The target is a DUF4362 domain-containing protein from Clostridium.

Target sequence: MFKFSSKRLYIDSTISSIGVIDNKLPVCDFFDNVLLGNPYSINILVYTIEGEPEFRTFTSDGKQIQYKLDASNTSLGFIKNYSGNKFVKQRKGEQIYYDLYQDNQFITTLLSYRN

Starting nanobody, numbered sequentially along the chain: QVQLVESGGGLVQAGGSLRLSCAASGFTFSLNVMAWYRQAPGKQRELVAAIFSGGRTRYADFVKGRFTISRGNAKNTVYLQMNSLSVEDTAVYYCATQSLLYVIVGSLYWGQGTQVTVSS

A model of the two together, with the target as the first chain:
């Protein structure tokens, strides 16, 4: 009696190497919940320009956003963690950006994609 | 300065209806989320409903289609139509808002609240 239990990260949305997102709804849901103070988490797959997969996990507890960038399966081969208490949504031409801050200090861009 | 003034609360029989209003000033109404929260005695404040620019809405699971949030941008007012009320809906209802563009996590502006009491 084998029970297959997958602990692999399931992916809520994917952004292609040309910046096209397959489904905006999970991203909107995450940032809506952050804005409204509800704990929430999502997993995003982002392909680099070279076509290599980055896994981005965003977790909010209603006070802080935690961001894990897993680039271990890319040529750069790193994992980084970021934390912040503020995000700024910006539109620059066709592109949407979500930038993470701790207070007034820019930390990193969480996500960007073509709108 | 941000000001939110709730009205329309009161005493109502179970199964009845109430309509809450929140008059808003001191910010660009169309660029903020508007939301209703409630707090019953001894409980934490909880989201009831939110309305975003463009009219998209979100509701807490316990609403179950009974409440409708709406906004009148020309009047800078957000509404909560509450139908099929039960005793469990008894709480102080608060209007709340935050910018859609610069979001400080866990930080909302609040009104003073309006009491809703549902009798059985």
């Amino acid at each position: 009696m084998f029970k297959f239990s997958s602990k692999r990260l399931y992916i809520d949305s994917t952004i292609s190497s040309i910046g096209v997102i397959d489904n905006k709804l999970p991203v909107c849901d995450f940032f809506d919940n952050v804005l409204l103070g509800n704990p929430y988490s999502i997993n995003i797959l982002v392909y680099t320009i070279e076509g290599e997969p980055e896994f981005r996990t965003f977790t909010s507890d209603g006070k802080q956003i935690q961001y894990k960038l897993d680039a271990s399966n890319t040529s750069l081969g790193f994992i980084k963690n970021y934390s912040g208490n503020k995000f700024v949504k910006q539109r620059k031409g066709e592109q949407i950006y979500y930038d993470l801050y701790q207070d007034n200090q820019f930390i990193t861009t969480l996500l960007s994609y073509r709108n | 300065q941000v000001q939110l003034v709730e009205s329309g609360g009161g005493l109502v029989q179970a199964g009845g209806s109430l309509r809450l209003s929140c008059a808003a000033s001191g910010f660009t109404f169309s660029l903020n989320v508007m939301a209703w929260y409630r707090q019953a005695p001894g409980k934490q404040r909880e989201l009831v409903a939110a309305i975003f620019s463009g009219g998209r809405t979100r509701y807490a699971d316990f609403v179950k289609g009974r409440f409708t949030i709406s906004r009148g941008n020309a009047k800078n007012t957000v509404y909560l139509q509450m139908n099929s009320l039960s005793v469990e809906d008894t709480a102080v209802y608060y209007c709340a808002t935050q910018s859609l563009l610069y979001v400080i996590v866990g930080s909302l502006y609040w009104g003073q609240g309006t009491q809703v009491t549902v009798s059985s």

Every structure and binding outcome described here is a computational prediction, not a measurement.

Q: What does G106E, in CDR3, do to the starting nanobody?

A: The modelled interface deteriorates sharply. G106 only grazes target V34 and G62, and with glutamate there the binder can no longer be placed with confidence. Glycine may supply a backbone shape or a close approach that glutamate cannot match. The starting design remains the parent, the best design so far, on which the next variant is built and against which it is judged.

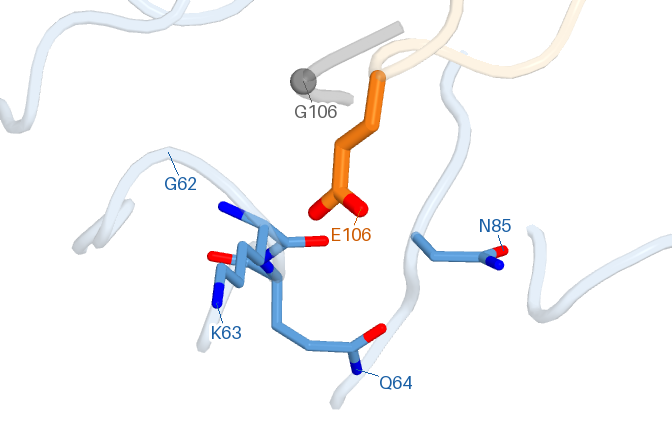
G106E is laid onto the parent's pose near target G62, K63, Q64 and N85, with the old residue gray, the new one orange and the target's residues blue. Throughout, dashed lines are the polar contacts of just the one model drawn; a bond that most other predictions lack is treated as absent in the text.

Q: How does Y102E, also in CDR3, fare?

A: It is predicted to strengthen binding. The tyrosine rests against V88 in a target strand, and glutamate keeps that contact while adding a salt bridge to target K86. Either the charge pairing or the exchange of a bulky ring for a flexible polar side chain could account for the gain. This variant becomes the parent.

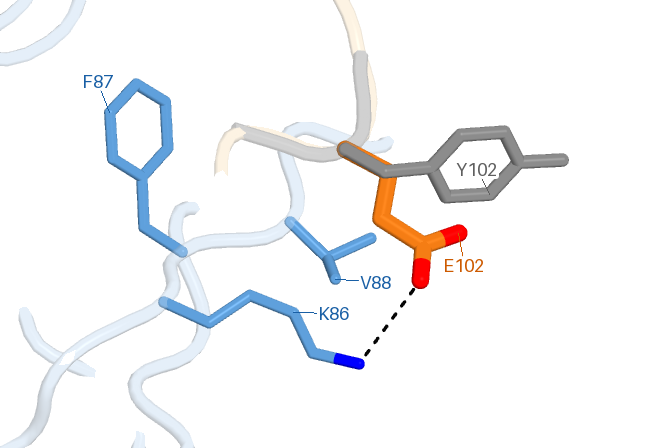
Y102E is shown beside target K86, F87 and V88.

Q: What about L100E, two residues earlier in the loop?

A: The modelled interface improves greatly. Leucine only brushes target L35 and K89, whereas glutamate settles against L35, and neighbouring binder L101 now leans on K89. No new salt bridge appears, so the loop may simply sit better, although these modest changes do not fully explain so large a gain. L100E is carried forward with Y102E.

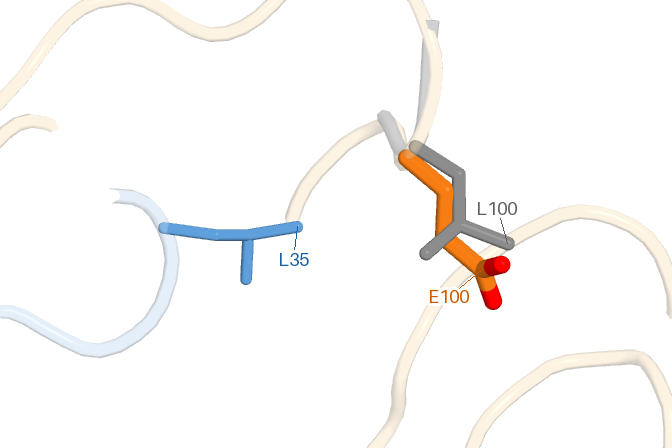
L100E is shown with target L35.

Q: What happens when R58I in CDR2 is combined with E100I in CDR3?

A: The pair is predicted to weaken binding considerably. R58 forms salt bridges with D29 and D32 on a target helix, while isoleucine, short and uncharged, only skims target L36 and N38. I100 loses the contact with target L35, and binder L47 and L101 lose packing too. A new salt bridge from binder R56 to D29 does not make up the difference. Either substitution could be responsible, and neither is kept.

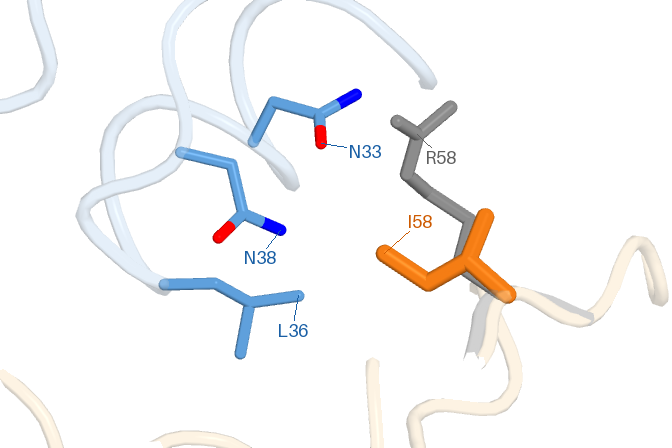
R58I is shown near target N33, L36 and N38, with the parent laid onto the variant's pose.

Q: How do the CDR3 substitutions E102R and I104V compare with the parent?

A: The modelled interface holds about level, so the parent stays. R102 still lies against target V88, but replaces the salt bridge with a positive charge close to target K86. V104 touches K86 as isoleucine does. That a charge reversal is tolerated suggests the salt bridge is not the main reason Y102E helps.

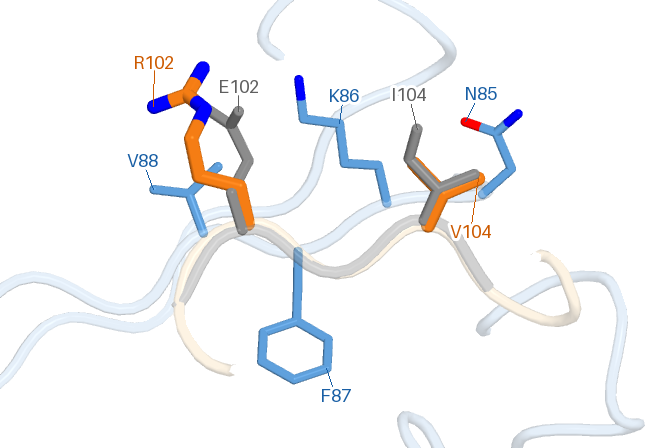
E102R and I104V are shown along target N85, K86, F87 and V88.

Q: What is the effect of V105D in CDR3?

A: Predicted binding weakens greatly. V105 nestles among target V34, G62, K63, I65 and N85, and its backbone hydrogen-bonds to that of N85. Aspartate holds no lasting contact, and binder E102, V103 and I104 lose packing along with it. A charge is probably too costly to bury in this partly hydrophobic site, which seems to anchor the adjoining loop. The parent is retained.

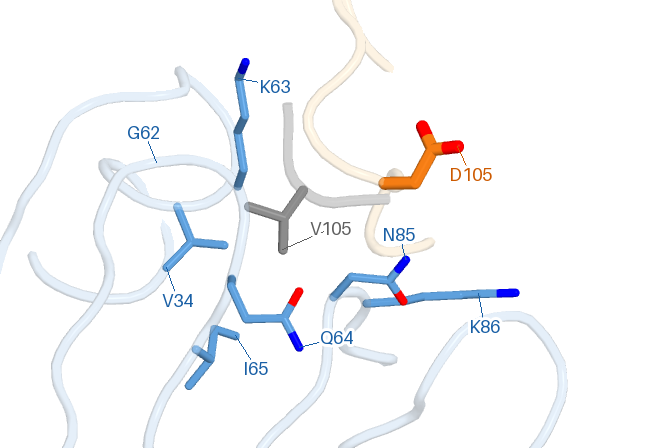
V105D is shown among target V34, G62, K63, Q64, I65, N85 and K86.

Q: Where does E102Q, in CDR3, leave the design?

A: Predicted binding is essentially unchanged. Glutamine, similar in shape to glutamate but neutral, keeps the contact with target V88 and gives up the salt bridge to target K86. This single substitution supports the inference that a long, flexible polar side chain suffices here, whatever its charge. The parent keeps E102.

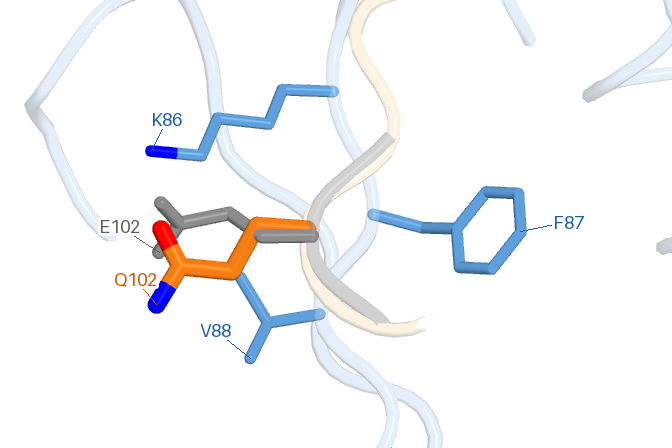
E102Q is shown next to target K86, F87 and V88.

Q: What follows from I104W in the same loop?

A: The modelled interface is about as good as before. Isoleucine contacts target K86, and the larger tryptophan spreads over target N85 and D103 as well. The extra contact brings no evident benefit, perhaps because this side chain lies on the surface and fills no pocket. The substitution is not adopted.

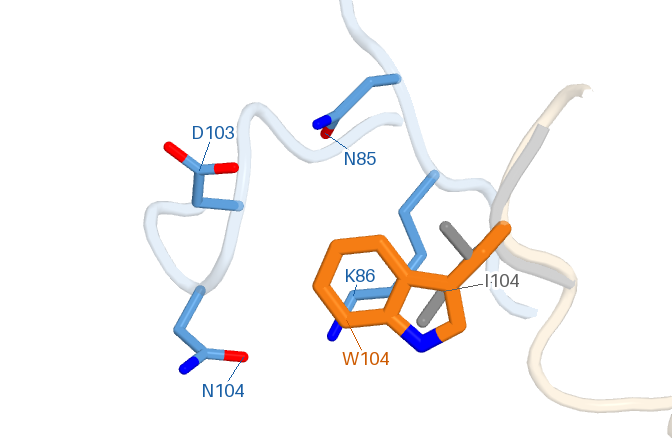
I104W is shown with target N85, K86, D103 and N104.

Q: And L101W, also in CDR3?

A: It makes no appreciable difference to predicted binding, and the parent stands. Leucine and tryptophan both rest against target K89 and share a backbone hydrogen bond with it. Such a bond needs no particular side chain, which may explain the tolerance.

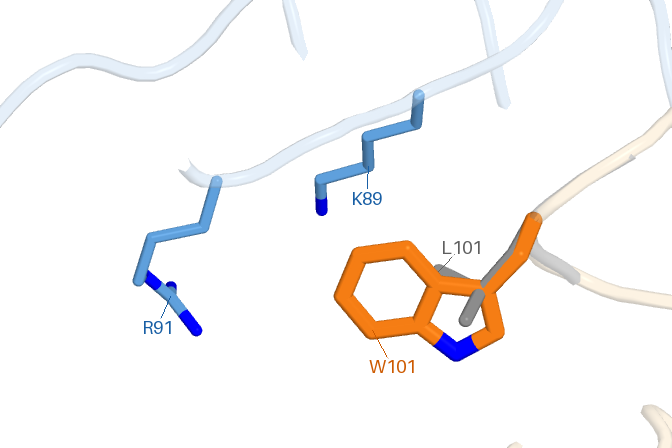
L101W is shown near target K89 and R91.

Q: What do V33N in CDR1 and R58N in CDR2 do together?

A: The modelled interface deteriorates severely, and no reliable binding arrangement emerges. In the parent, V33 makes a hydrophobic contact with target L35, and R58 pairs with target D29 and D32. Asparagine seems too polar for the first role and lacks the reach and charge for the second, but the two effects cannot be separated. Both substitutions are dropped.

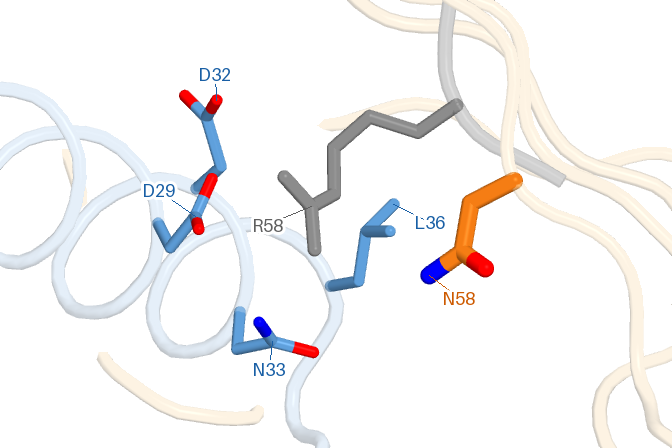
R58N is shown with target D29, D32, N33 and L36.

Q: How does the CDR3 substitution L101Y turn out?

A: Predicted binding stays where it is. Tyrosine preserves both the backbone hydrogen bond and the packing that leucine has with target K89. Large aliphatic and aromatic side chains appear interchangeable here, and L101 remains in the parent.

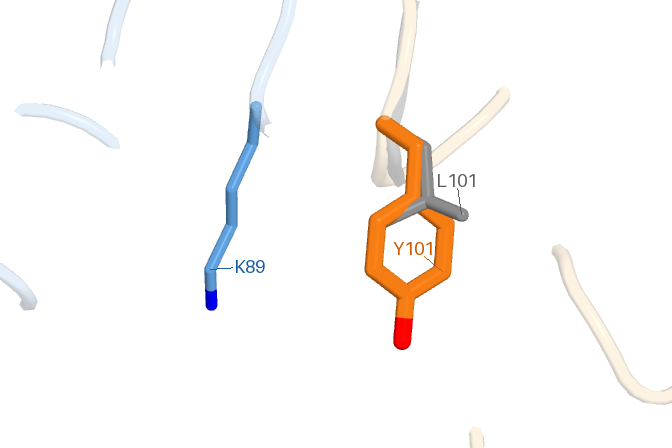
L101Y is shown beside target K89.

Q: What comes of S99V, near the start of CDR3?

A: It is predicted to weaken binding sharply. Serine has only a glancing contact with target L35, yet the valine variant cannot be confidently positioned on the target. The contacts do not explain this, though a branched, nonpolar side chain might disturb the shape of the loop. S99 stays.

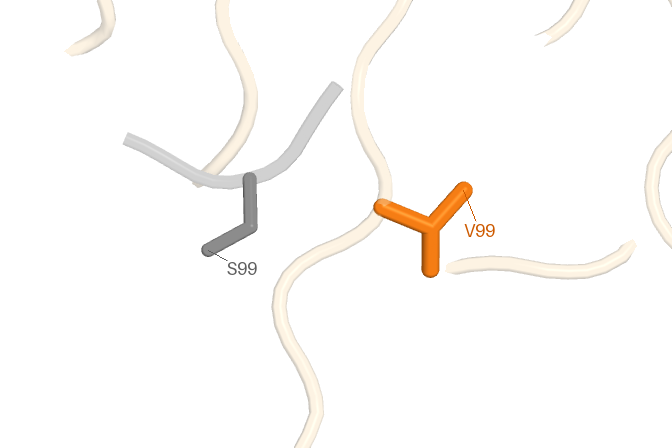
S99V is laid onto the parent's pose, with no target residue close enough to be drawn.

Q: What if CDR3 takes both L101Q and V105F?

A: The modelled interface deteriorates markedly. Q101 keeps the backbone hydrogen bond to target K89 but loses its packing there. F105 retains all of valine's contacts and adds target Q64, so a longer set of contacts need not mean a better fit. The ring may crowd a site suited to valine, or the loss at K89 may matter, and this variant cannot distinguish the two. The parent is unchanged.

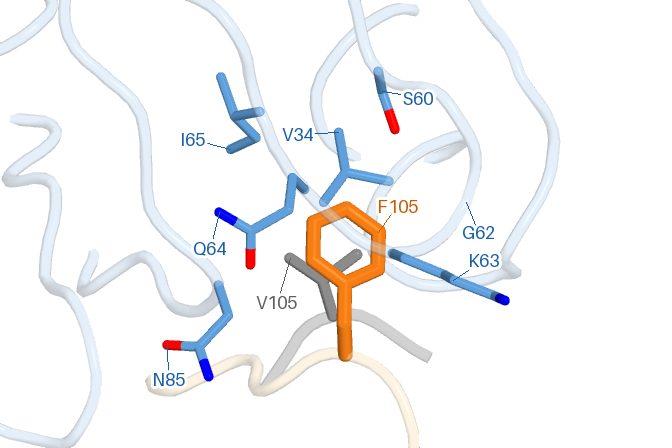
V105F is shown among target V34, S60, G62, K63, Q64, I65 and N85.

Q: What results from pairing I104E with S107G in CDR3?

A: The modelled interface improves. E104 lies against target K86 as isoleucine does, and neither serine nor glycine at binder position 107 has a persistent target contact. The differences appear elsewhere: binder Q98 gains packing against target L35, binder L108 reaches target L36, and binder V105 trades target V34 for Q64. This suggests a small resettling of the loop, which glycine's flexibility could allow. Both substitutions enter the parent.

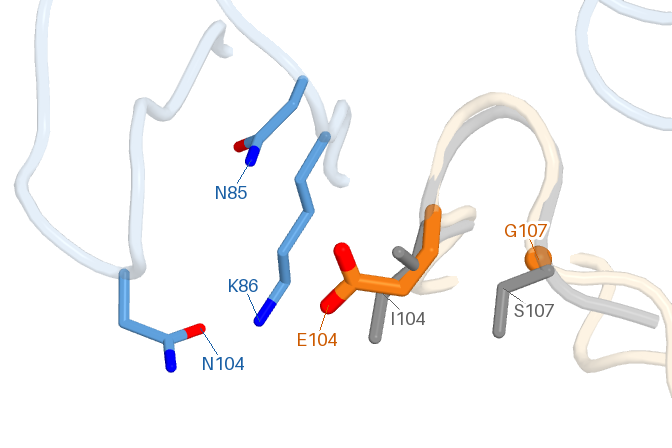
I104E and S107G are shown with target N85, K86 and N104.

Q: How does this parent respond to V103E in CDR3?

A: Binding is predicted to become far weaker. V103 sits against target L35 and F87, between helix and strand, and hydrogen-bonds to F87 backbone to backbone. With glutamate, the complex can no longer be modelled with confidence, plausibly because a carboxylate would have to shed water beside these hydrophobic side chains. V103 is kept.

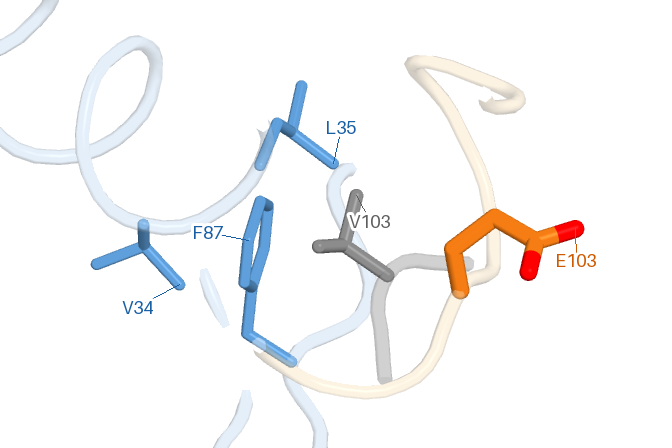
V103E is shown near target V34, L35 and F87.

Q: What does E104V, one residue along, change?

A: The modelled interface is much the same. Valine contacts target K86 as glutamate does, and binder V105 regains target V34. A negative charge at binder position 104 therefore looks dispensable, which hints that S107G contributes to the earlier gain, although it is never tested alone. The parent retains E104.

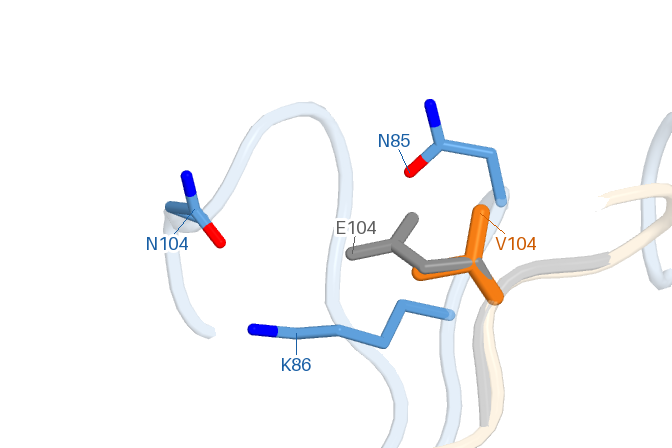
E104V is shown beside target N85, K86 and N104.

Q: How do A50L in CDR2 and V105T in CDR3 fare together?

A: They are predicted to weaken binding substantially. L50 still meets target L36, as alanine does. T105 adds hydrogen bonds to the backbone of target K63 and N85 but loses valine's contacts with target G62 and I65. The binder shifts, and its R58 and E100 lose packing against target D32 and L35, respectively. Added bulk at position 50, added polarity at 105 or both could be the cause, and neither substitution is carried forward.

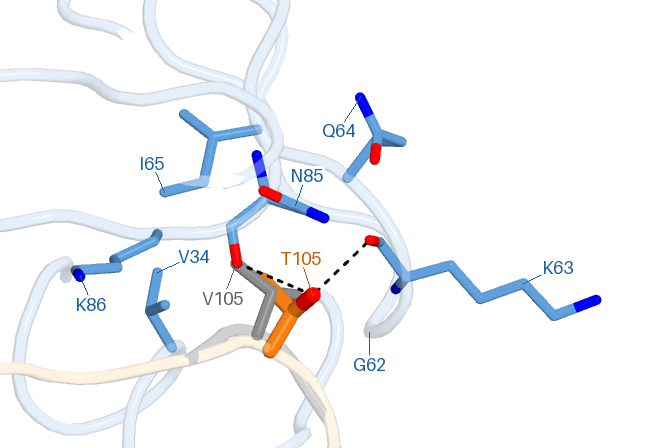
V105T is shown among target V34, G62, K63, Q64, I65, N85 and K86.

Q: What is the outcome of R58T in CDR2 with G106Y in CDR3?

A: The modelled interface deteriorates. Threonine gives up arginine's salt bridges to target D29 and D32 and only grazes target L36. Y106 lightly brushes target G62, as glycine does, and also K63, while binder V103 gains a contact with target V34. The lost charge pairing is a plausible cause, but removing the glycine may also count. The parent stays as it is.

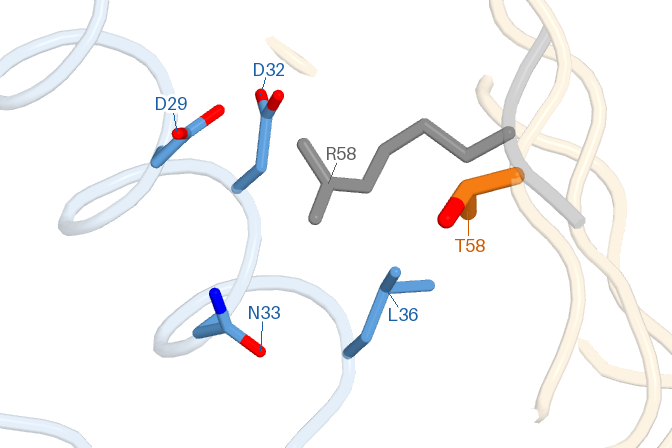
R58T is shown with target D29, D32, N33 and L36.

Q: Which design is best overall?

A: It is the variant carrying L100E, Y102E, I104E and S107G, all in CDR3. Its interface is modelled with confidence, and its predicted binding is far stronger than that of the starting nanobody.

Its sequence is: QVQLVESGGGLVQAGGSLRLSCAASGFTFSLNVMAWYRQAPGKQRELVAAIFSGGRTRYADFVKGRFTISRGNAKNTVYLQMNSLSVEDTAVYYCATQSELEVEVGGLYWGQGTQVTVSS

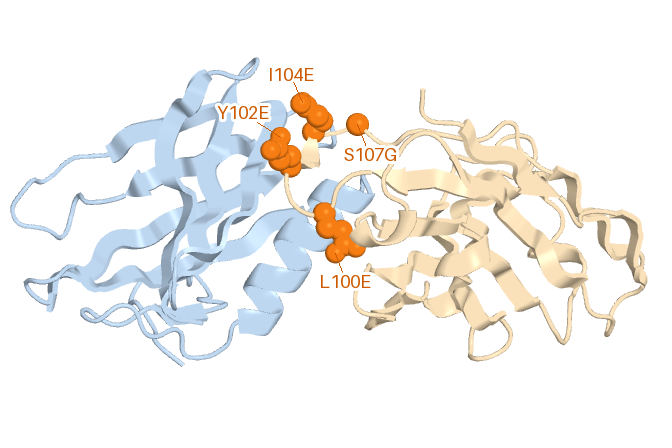
The whole complex is shown with the target pale blue, the binder pale orange and the side chains that differ from the start as orange spheres.

Q: What does this target want from a binder?

A: The predictions favor a CDR3 that runs alongside the target strand from N85 to K89, held by backbone hydrogen bonds from binder positions 101, 103 and 105. Compact hydrophobic side chains suit 103 and 105, where valine fares best among those tried. On the target helix, the favored designs cover L35 and L36 with binder V33, L47, A50 and L108, and hydrogen-bond to their backbone through binder Y37 and Q98. They also meet the target's acidic D29 and D32 with binder R58, supported by R56. Every variant lacking R58 fares worse, though each carries a second substitution.

Within CDR3, the predictions prefer glutamate to leucine at 100, a flexible polar side chain to tyrosine at 102, and small residues at 99, 106 and possibly 107. Position 101 accepts leucine or a large aromatic, and 104 tolerates varied sizes and chemistries. The changes to avoid, as modelled, are a negative charge at 103, 105 or 106, valine at 99 and removal of R58. With less certainty, since they appear only in pairs, the same goes for asparagine at 33, leucine at 50, glutamine at 101 and a bulky or polar replacement for V105.